Interviewer: What chemical problem does this site on ribose 5-phosphate isomerase B pose?

Designer: Its helices display small nonpolar side chains among polar and charged ones. A binder has to cover the greasy surface without stranding those polar groups away from water. Every structure and outcome here reflects a computed picture of the interface rather than an experimental measurement.

Interviewer: The target sequence is: MALGSDHAGYNTKEAIKQVLAVAGVEFKDFGTHSTESCDYPDFARAVAEAVSKGEFERGILCCGSGIGVSMVANKVRGVRAAVCHDENSAELSRLHNDANILCLGERTTPGDSIPGIVSKWLATAFEGGRHQRRVDKFEHARDKEPGAERYWKKSSKALPG

The starting design, a 63-residue helical minibinder, is: SQQEIEDLFQHYKGKLVPLMRMINKGGLSRRMARRLSDDVTRLFKMFMRQLKALRARIAAEAQ

Predicted starting complex, target first:
Amino acid sequence: MALGSDHAGYNTKEAIKQVLAVAGVEFKDFGTHSTESCDYPDFARAVAEAVSKGEFERGILCCGSGIGVSMVANKVRGVRAAVCHDENSAELSRLHNDANILCLGERTTPGDSIPGIVSKWLATAFEGGRHQRRVDKFEHARDKEPGAERYWKKSSKALPG
Amino acid sequence: SQQEIEDLFQHYKGKLVPLMRMINKGGLSRRMARRLSDDVTRLFKMFMRQLKALRARIAAEAQ
Repeated sequence: MALGSDHAGYNTKEAIKQVLAVAGVEFKDFGTHSTESCDYPDFARAVAEAVSKGEFERGILCCGSGIGVSMVANKVRGVRAAVCHDENSAELSRLHNDANILCLGERTTPGDSIPGIVSKWLATAFEGGRHQRRVDKFEHARDKEPGAERYWKKSSKALPG
Repeated sequence: SQQEIEDLFQHYKGKLVPLMRMINKGGLSRRMARRLSDDVTRLFKMFMRQLKALRARIAAEAQ
């Protein structure tokens, strides 16, 4: 599991480490490593690139709202970042959308709900089937543009087995 | 009391890790995958509730 946050999501990221540890999920913390002000794109891109390259199957990004890190992550090919504010959205992002990065907002999500959201997201497998076909449509939307061919080969393994 | 926290952690880790391995291995029917996801979530919520209660009790005893 790849983890990242800015300063606004730092405490949420640190709390998630306990969730991952009790579930036996190994992780790498890409930063930030303190509550000192920082630029969220630096850490969000590092996590997203690691997932895109296949170094990590999934990642978790935290910031104030989760929105900014999701925008950064979704610019990286093969990343399917979802902002989840409850267990239902976390579950659906896995079941139907094969989300590979979970985005959380420390200021917009009750702290007590974070462990349940993360647990549901970790423990929910992608359903596949017709949802696979729909994911394939948006993963390959840019592959039909001029100059897109090099990205086809890079992103062909975005779906878990 | 720190030992109590560690004991609680190891108890739930012993239950959660095998279930997570089954989920991550794949190849489950849709019904079984959903059942395991629900079981993991239930166990995790029990762990977090008990951990919160234990920490609160320890904090109260330190006063």

What happens in the first step, with the binder changes K13A and S37L?

Designer: In the binder's first helix, K13 rests against target V22. In its second, S37 contacts target A123 and hydrogen-bonds to T124. The pair is expected to reduce affinity sharply, so the start remains the parent sequence, which only an improvement replaces. The variant cannot be placed reliably on the target. Losing the serine's hydrogen bond may matter, but so may shortening the lysine.

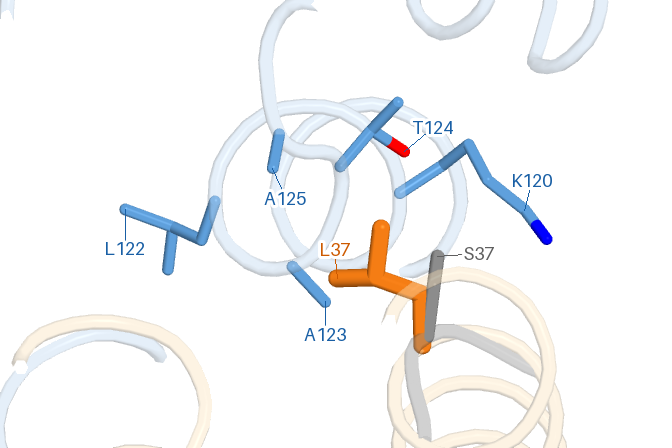
S37L laid onto the earlier pose, with the old side chain gray, the new one orange, and target residues including A123 and T124 blue. In every panel, a dashed line is a polar contact in that particular model; only those that persist from model to model count as bonds in the text.

Interviewer: What about F9W?

Designer: F9, in the first helix, lies against target A21 and V22. Tryptophan makes a far poorer predicted binder. No dependable arrangement emerges, so I can only infer that the double ring is too bulky here.

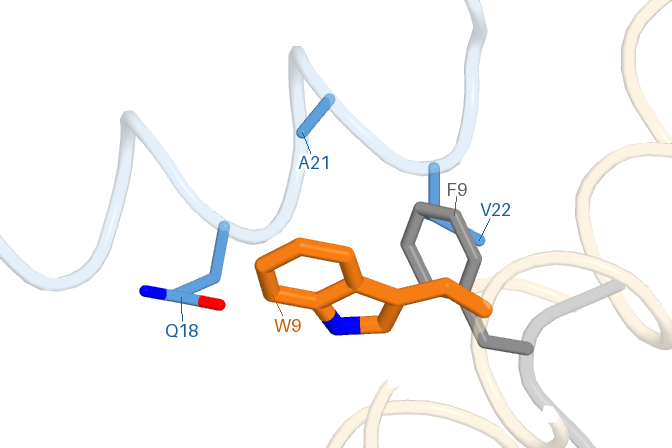
F9W with target Q18, A21 and V22.

Interviewer: And R55Q?

Designer: R55, late in the second helix, only grazes target Q18. Predicted binding is essentially unchanged, and the parent sequence stays. Glutamine also grazes Q18, while binder K45 gains contact with target G116. This peripheral position seems not to need a charge.

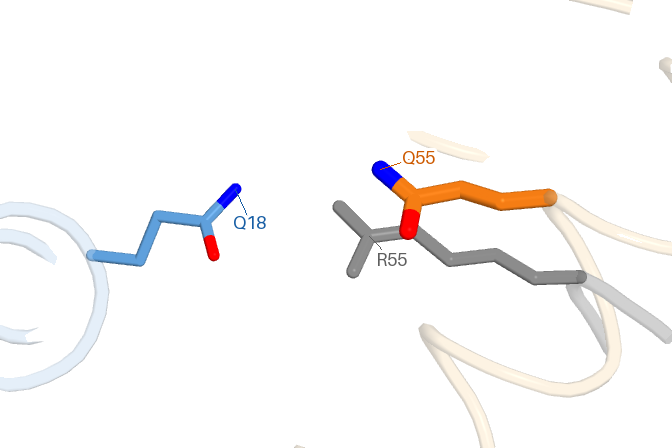
R55Q with target Q18.

Interviewer: How does L16W fare?

Designer: L16 is another first-helix residue touching target V22. The change is predicted to weaken binding greatly. There is no trustworthy placement to inspect, but tryptophan probably crowds a space that accommodates leucine.

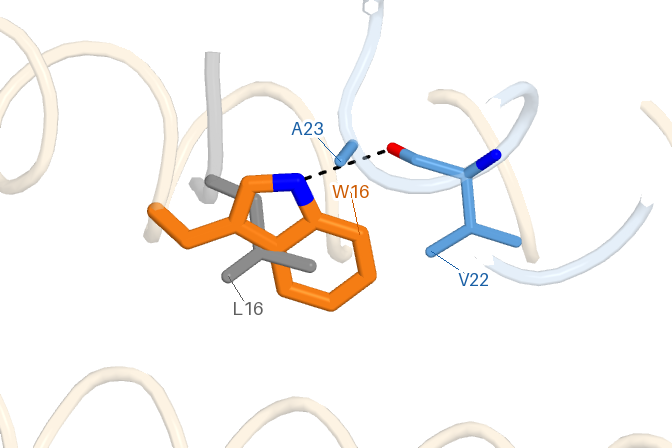
L16W with target V22 and A23.

Interviewer: What does F9I do?

Designer: It replaces the ring over target A21 and V22 with a smaller, branched side chain. Predicted binding is about the same, so F9 stays. Isoleucine only brushes target Q18 and V22, and binder L16 loses its contact with V22. Apparently position 9 tolerates losing bulk better than gaining a second ring.

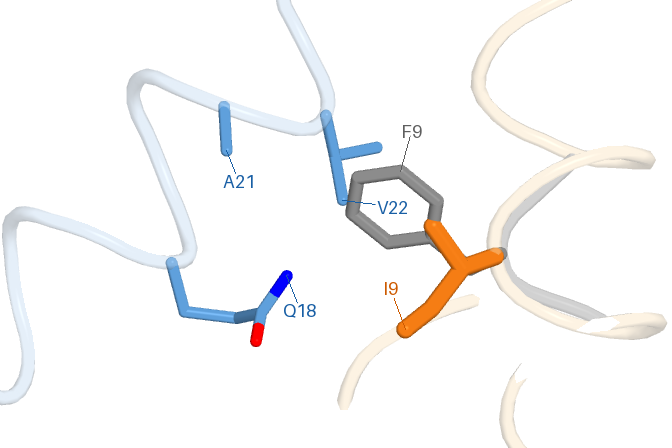
F9I with target Q18, A21 and V22.

Interviewer: What about S37H together with T41N?

Designer: S37 meets target A123 and T124, and T41, a helical turn along, leans on target K120. Predicted binding is greatly reduced, leaving the bound position uncertain. Both replacements are polar, so polarity alone seems insufficient. Their size or hydrogen-bond geometry may fit badly, though I cannot separate their effects.

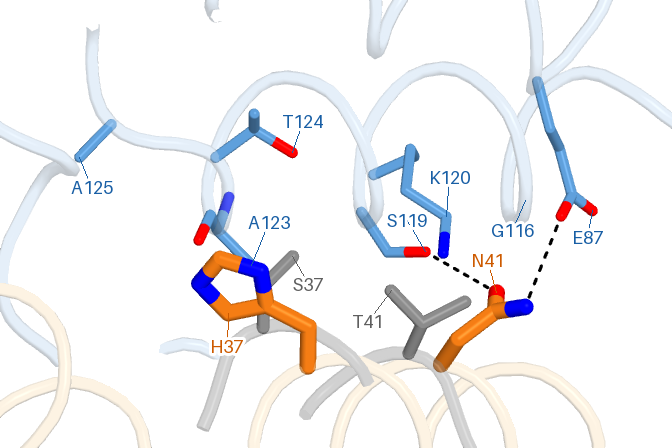
S37H and T41N with target residues including K120, A123 and T124.

Interviewer: And F47Y?

Designer: F47 reaches target V22 from the second helix. The change is expected to enhance affinity, and it joins the parent sequence. Tyrosine keeps the V22 contact and adds a hydrogen bond to target Q18, against which binder L51 now settles too. The likely advantage is that the ring still covers nonpolar surface while its hydroxyl pairs with the neighboring amide.

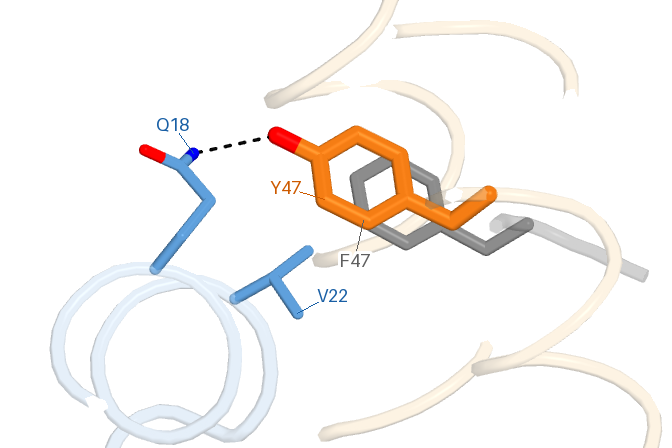
F47Y with target Q18 and V22.

Interviewer: What comes of Y12L with R34H?

Designer: Y12, in the first helix, skims target V22, while R34, in the second, forms a salt bridge with target E91. This is a poorer predicted binder, so neither change is kept. L12 still skims V22, but H34 hardly reaches E91. The lost salt bridge is one possible cause, although removing the tyrosine could also be responsible.

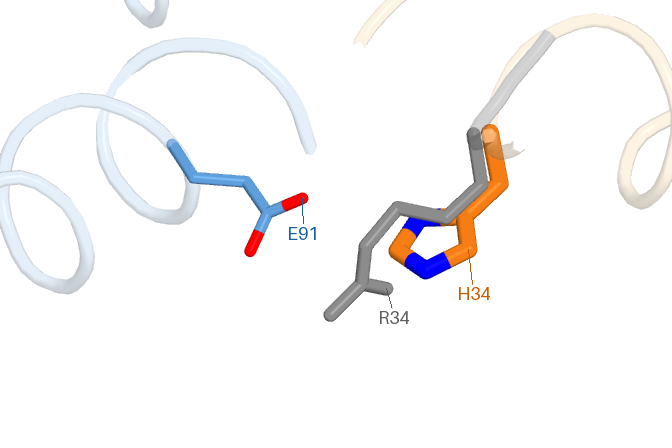
R34H with target E91.

Interviewer: How about L16I?

Designer: The leucine sits against target V22. With its isomer, predicted binding is effectively unchanged, and L16 stays. Isoleucine touches target V22 and A23, and binder V17 also reaches A23. The added contacts bring no clear benefit, suggesting that either medium-sized hydrophobic side chain will serve.

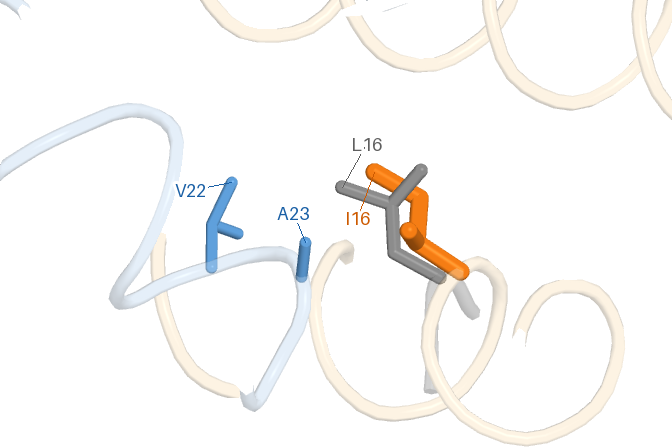
L16I with target V22 and A23.

Interviewer: What happens with F9Y?

Designer: F9 covers target A21 and V22. Expected affinity stays about level, so the parent sequence stands. Tyrosine preserves those contacts and hydrogen-bonds to the backbone of A21. That bond may merely repay the cost of taking the hydroxyl away from water.

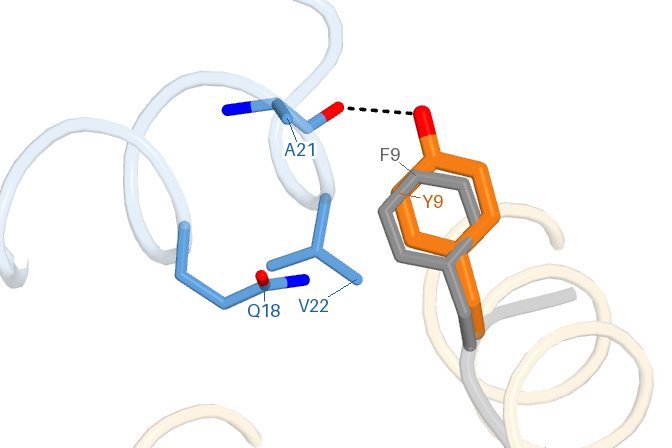
F9Y with target Q18, A21 and V22.

Interviewer: And the step combining R34D and M48F?

Designer: R34 has its salt bridge to target E91, and M48, farther along the second helix, touches target P115. Together the changes are predicted to strengthen binding, and both are carried forward. D34 makes no lasting target contact, whereas F48 spans Q18, V19 and P115. The ring plausibly helps by bridging the target's helices, but this step does not isolate it. The salt bridge is evidently dispensable in this combination.

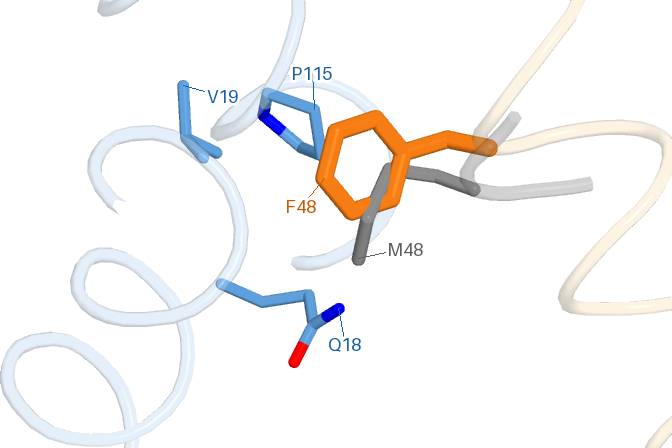
M48F with target Q18, V19 and P115.

Interviewer: What if F9Y comes with S37Q?

Designer: F9 lies on target A21 and V22, while S37 touches target A123 and bonds to T124. Predicted binding is much the same, and neither change is adopted. Y9 again bonds to the A21 backbone. Q37 contacts A123 and T124 and hydrogen-bonds to target E91 and T124, and binder M20 reaches target A23. However, target K120 loses its salt bridge with binder D38 and its contact with binder T41, so gains and losses may cancel.

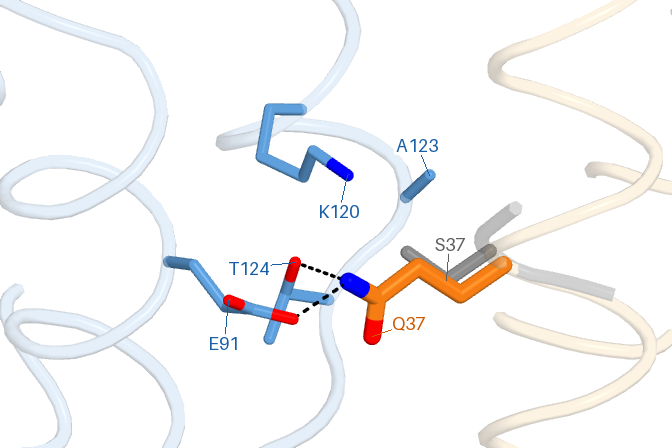
S37Q with target E91, K120, A123 and T124.

Interviewer: What about F44L with Y47V?

Designer: F44, in the second helix, contacts target V19, V22, A23 and S119. Y47 touches V22 and bonds to target Q18. Predicted binding is roughly unchanged, so the parent sequence keeps both rings. L44 retains V19 and S119, and V47 retains only V22. Binder T41 gains hydrogen bonds to S119, and binder F9 trades target A21 for Q18. Perhaps a smaller residue at 44 lets the helix settle, offsetting the lost tyrosine bond.

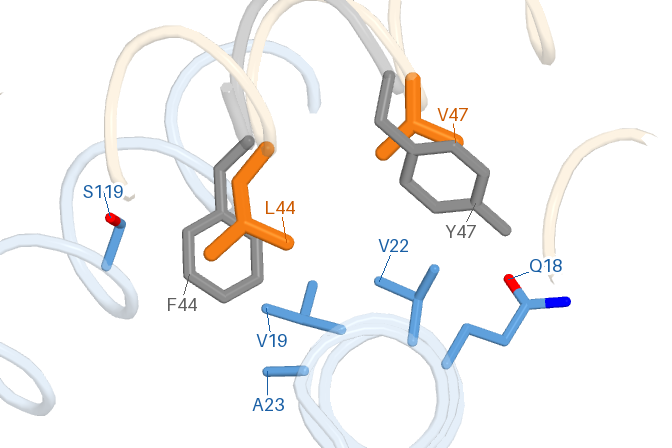
F44L and Y47V with target Q18, V19, V22, A23 and S119.

Interviewer: How does F48V compare?

Designer: F48 stretches across target Q18, V19 and P115. Valine is expected to reduce affinity, so phenylalanine stays. V48 reaches only P115, and binder R30 loses contact with target E127. This single change supports the idea that position 48 needs enough reach to cover both target helices.

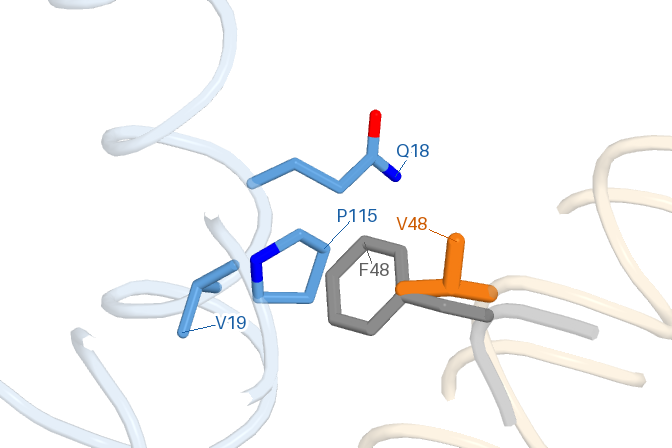
F48V with target Q18, V19 and P115.

Interviewer: And L16H with M20I?

Designer: Both sit in the first helix, L16 against target V22 and M20 against target L122. The variant is a poorer predicted binder and is set aside. H16 still touches V22, and I20 touches target L122 and A123, so the contacts do not explain the decline. Polar histidine may suit the valine surface poorly, or branched isoleucine may fit less comfortably than flexible methionine.

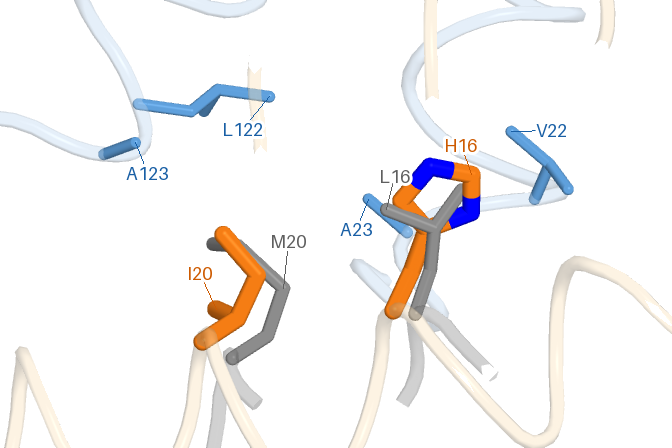
L16H and M20I with target V22, A23, L122 and A123.

Interviewer: What follows from S37I and T41S?

Designer: S37 engages target A123 and T124, and T41 rests on target K120. The pair is predicted to weaken binding and is not kept. The binder shifts: I37 lies against target G116, S119 and K120, and S41 bonds to the G116 backbone. Binder R30 and D34 form salt bridges with target E91 and K120, respectively. In the first helix, M20 trades target L122 for A23, F9 leaves target A21, and K13 leaves target V22. The new charge pairs apparently cannot make up for the disturbed fit.

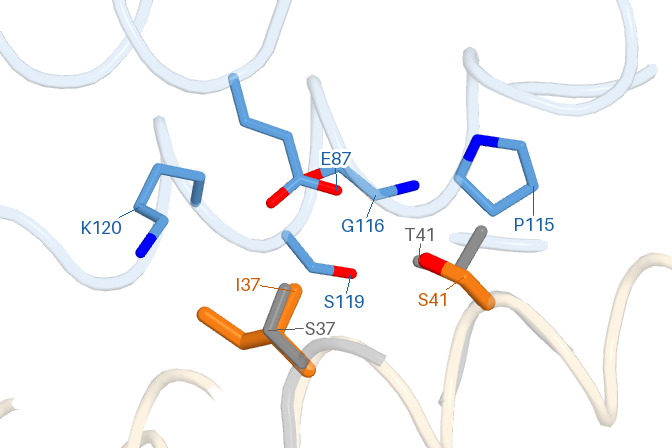
S37I and T41S, with the old binder laid onto the new pose, beside target residues including G116, S119 and K120.

Interviewer: What about K13R and R57K?

Designer: K13 touches target V22, while R57, late in the second helix, has no persistent partner on the target. Expected affinity is about the same, leaving the parent sequence as it is. R13 keeps the V22 contact and bonds to the backbone of target A21, and K57 remains unengaged. Both swaps preserve a long, positive side chain, which may be why they matter little.

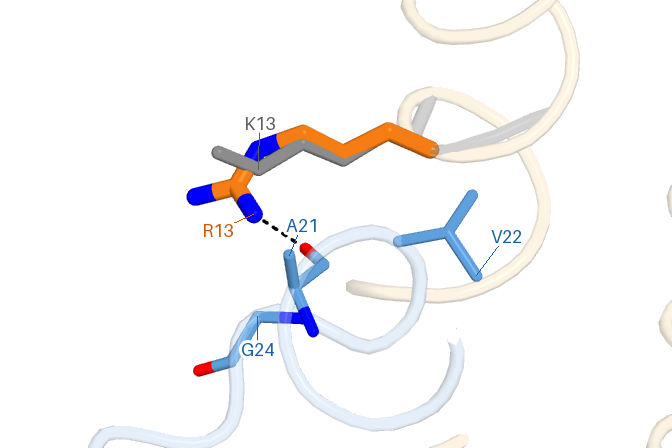
K13R with target A21, V22 and G24.

Interviewer: And F44T?

Designer: The ring of F44 lies against target V19, V22, A23 and S119. Predicted binding is improved, and threonine enters the parent sequence. T44 contacts target P115 and S119. Binder T41 and K45 now both meet target G116, and T41 hydrogen-bonds to the backbone of target K120. Glycine has no side chain, so removing the bulky ring may let the helix nestle against it. Leucine may not be small enough for the same gain, though its pairing with Y47V clouds that comparison.

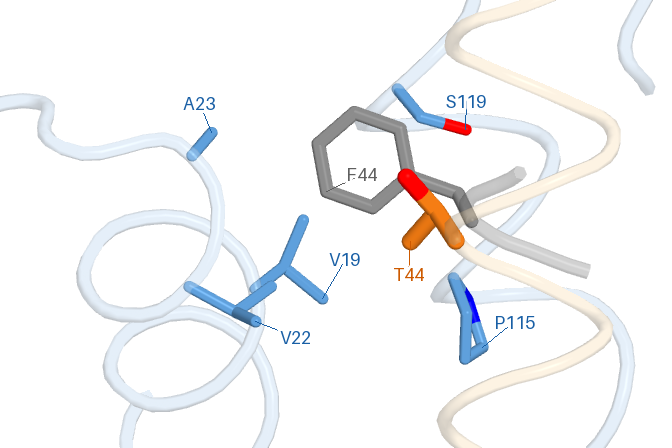
F44T with target V19, V22, A23, P115 and S119.

Interviewer: Which design comes out best overall?

Designer: The one carrying R34D, F44T, F47Y and M48F. It is a far better predicted binder than the start, with a confidently modelled interface. Its sequence is: SQQEIEDLFQHYKGKLVPLMRMINKGGLSRRMADRLSDDVTRLTKMYFRQLKALRARIAAEAQ

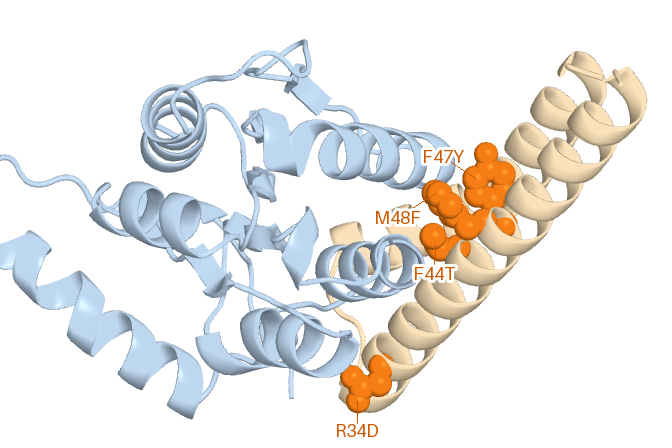
The whole final complex, with the target pale blue, the binder pale orange, and side chains that differ from the start as orange spheres.

Interviewer: So what does this target want from a binder?

Designer: The predictions favor nonpolar cover for target A21 and V22, supplied by binder F9, L16 and the stalk of K13, and for target L122 and A123, supplied by binder M20, I23 and V40. Position 9 accepts phenylalanine, tyrosine or isoleucine, and position 16 leucine or isoleucine. Tryptophan is best avoided at both.

Along the binder's second helix, they favor small polar residues near target G116 through T124: serine at 37 and threonine at 41 and 44. Glutamine appears tolerable at 37, while leucine, isoleucine and histidine are suspect, though each is seen only alongside another change. Farther along, aromatic residues are preferred, with tyrosine at 47 bonding to target Q18 and phenylalanine at 48 spanning target V19 and P115, where valine falls short.

Around these, binder D38 and K45 pair with target K120 and E87, and binder R30 bonds to the backbone of target A125. Binder D34 sits near the like charge of target E91, so it may be tolerated rather than useful. Extra hydrogen bonds and salt bridges do not reliably improve predicted binding. The predictions chiefly favor side chains sized to the surface they face.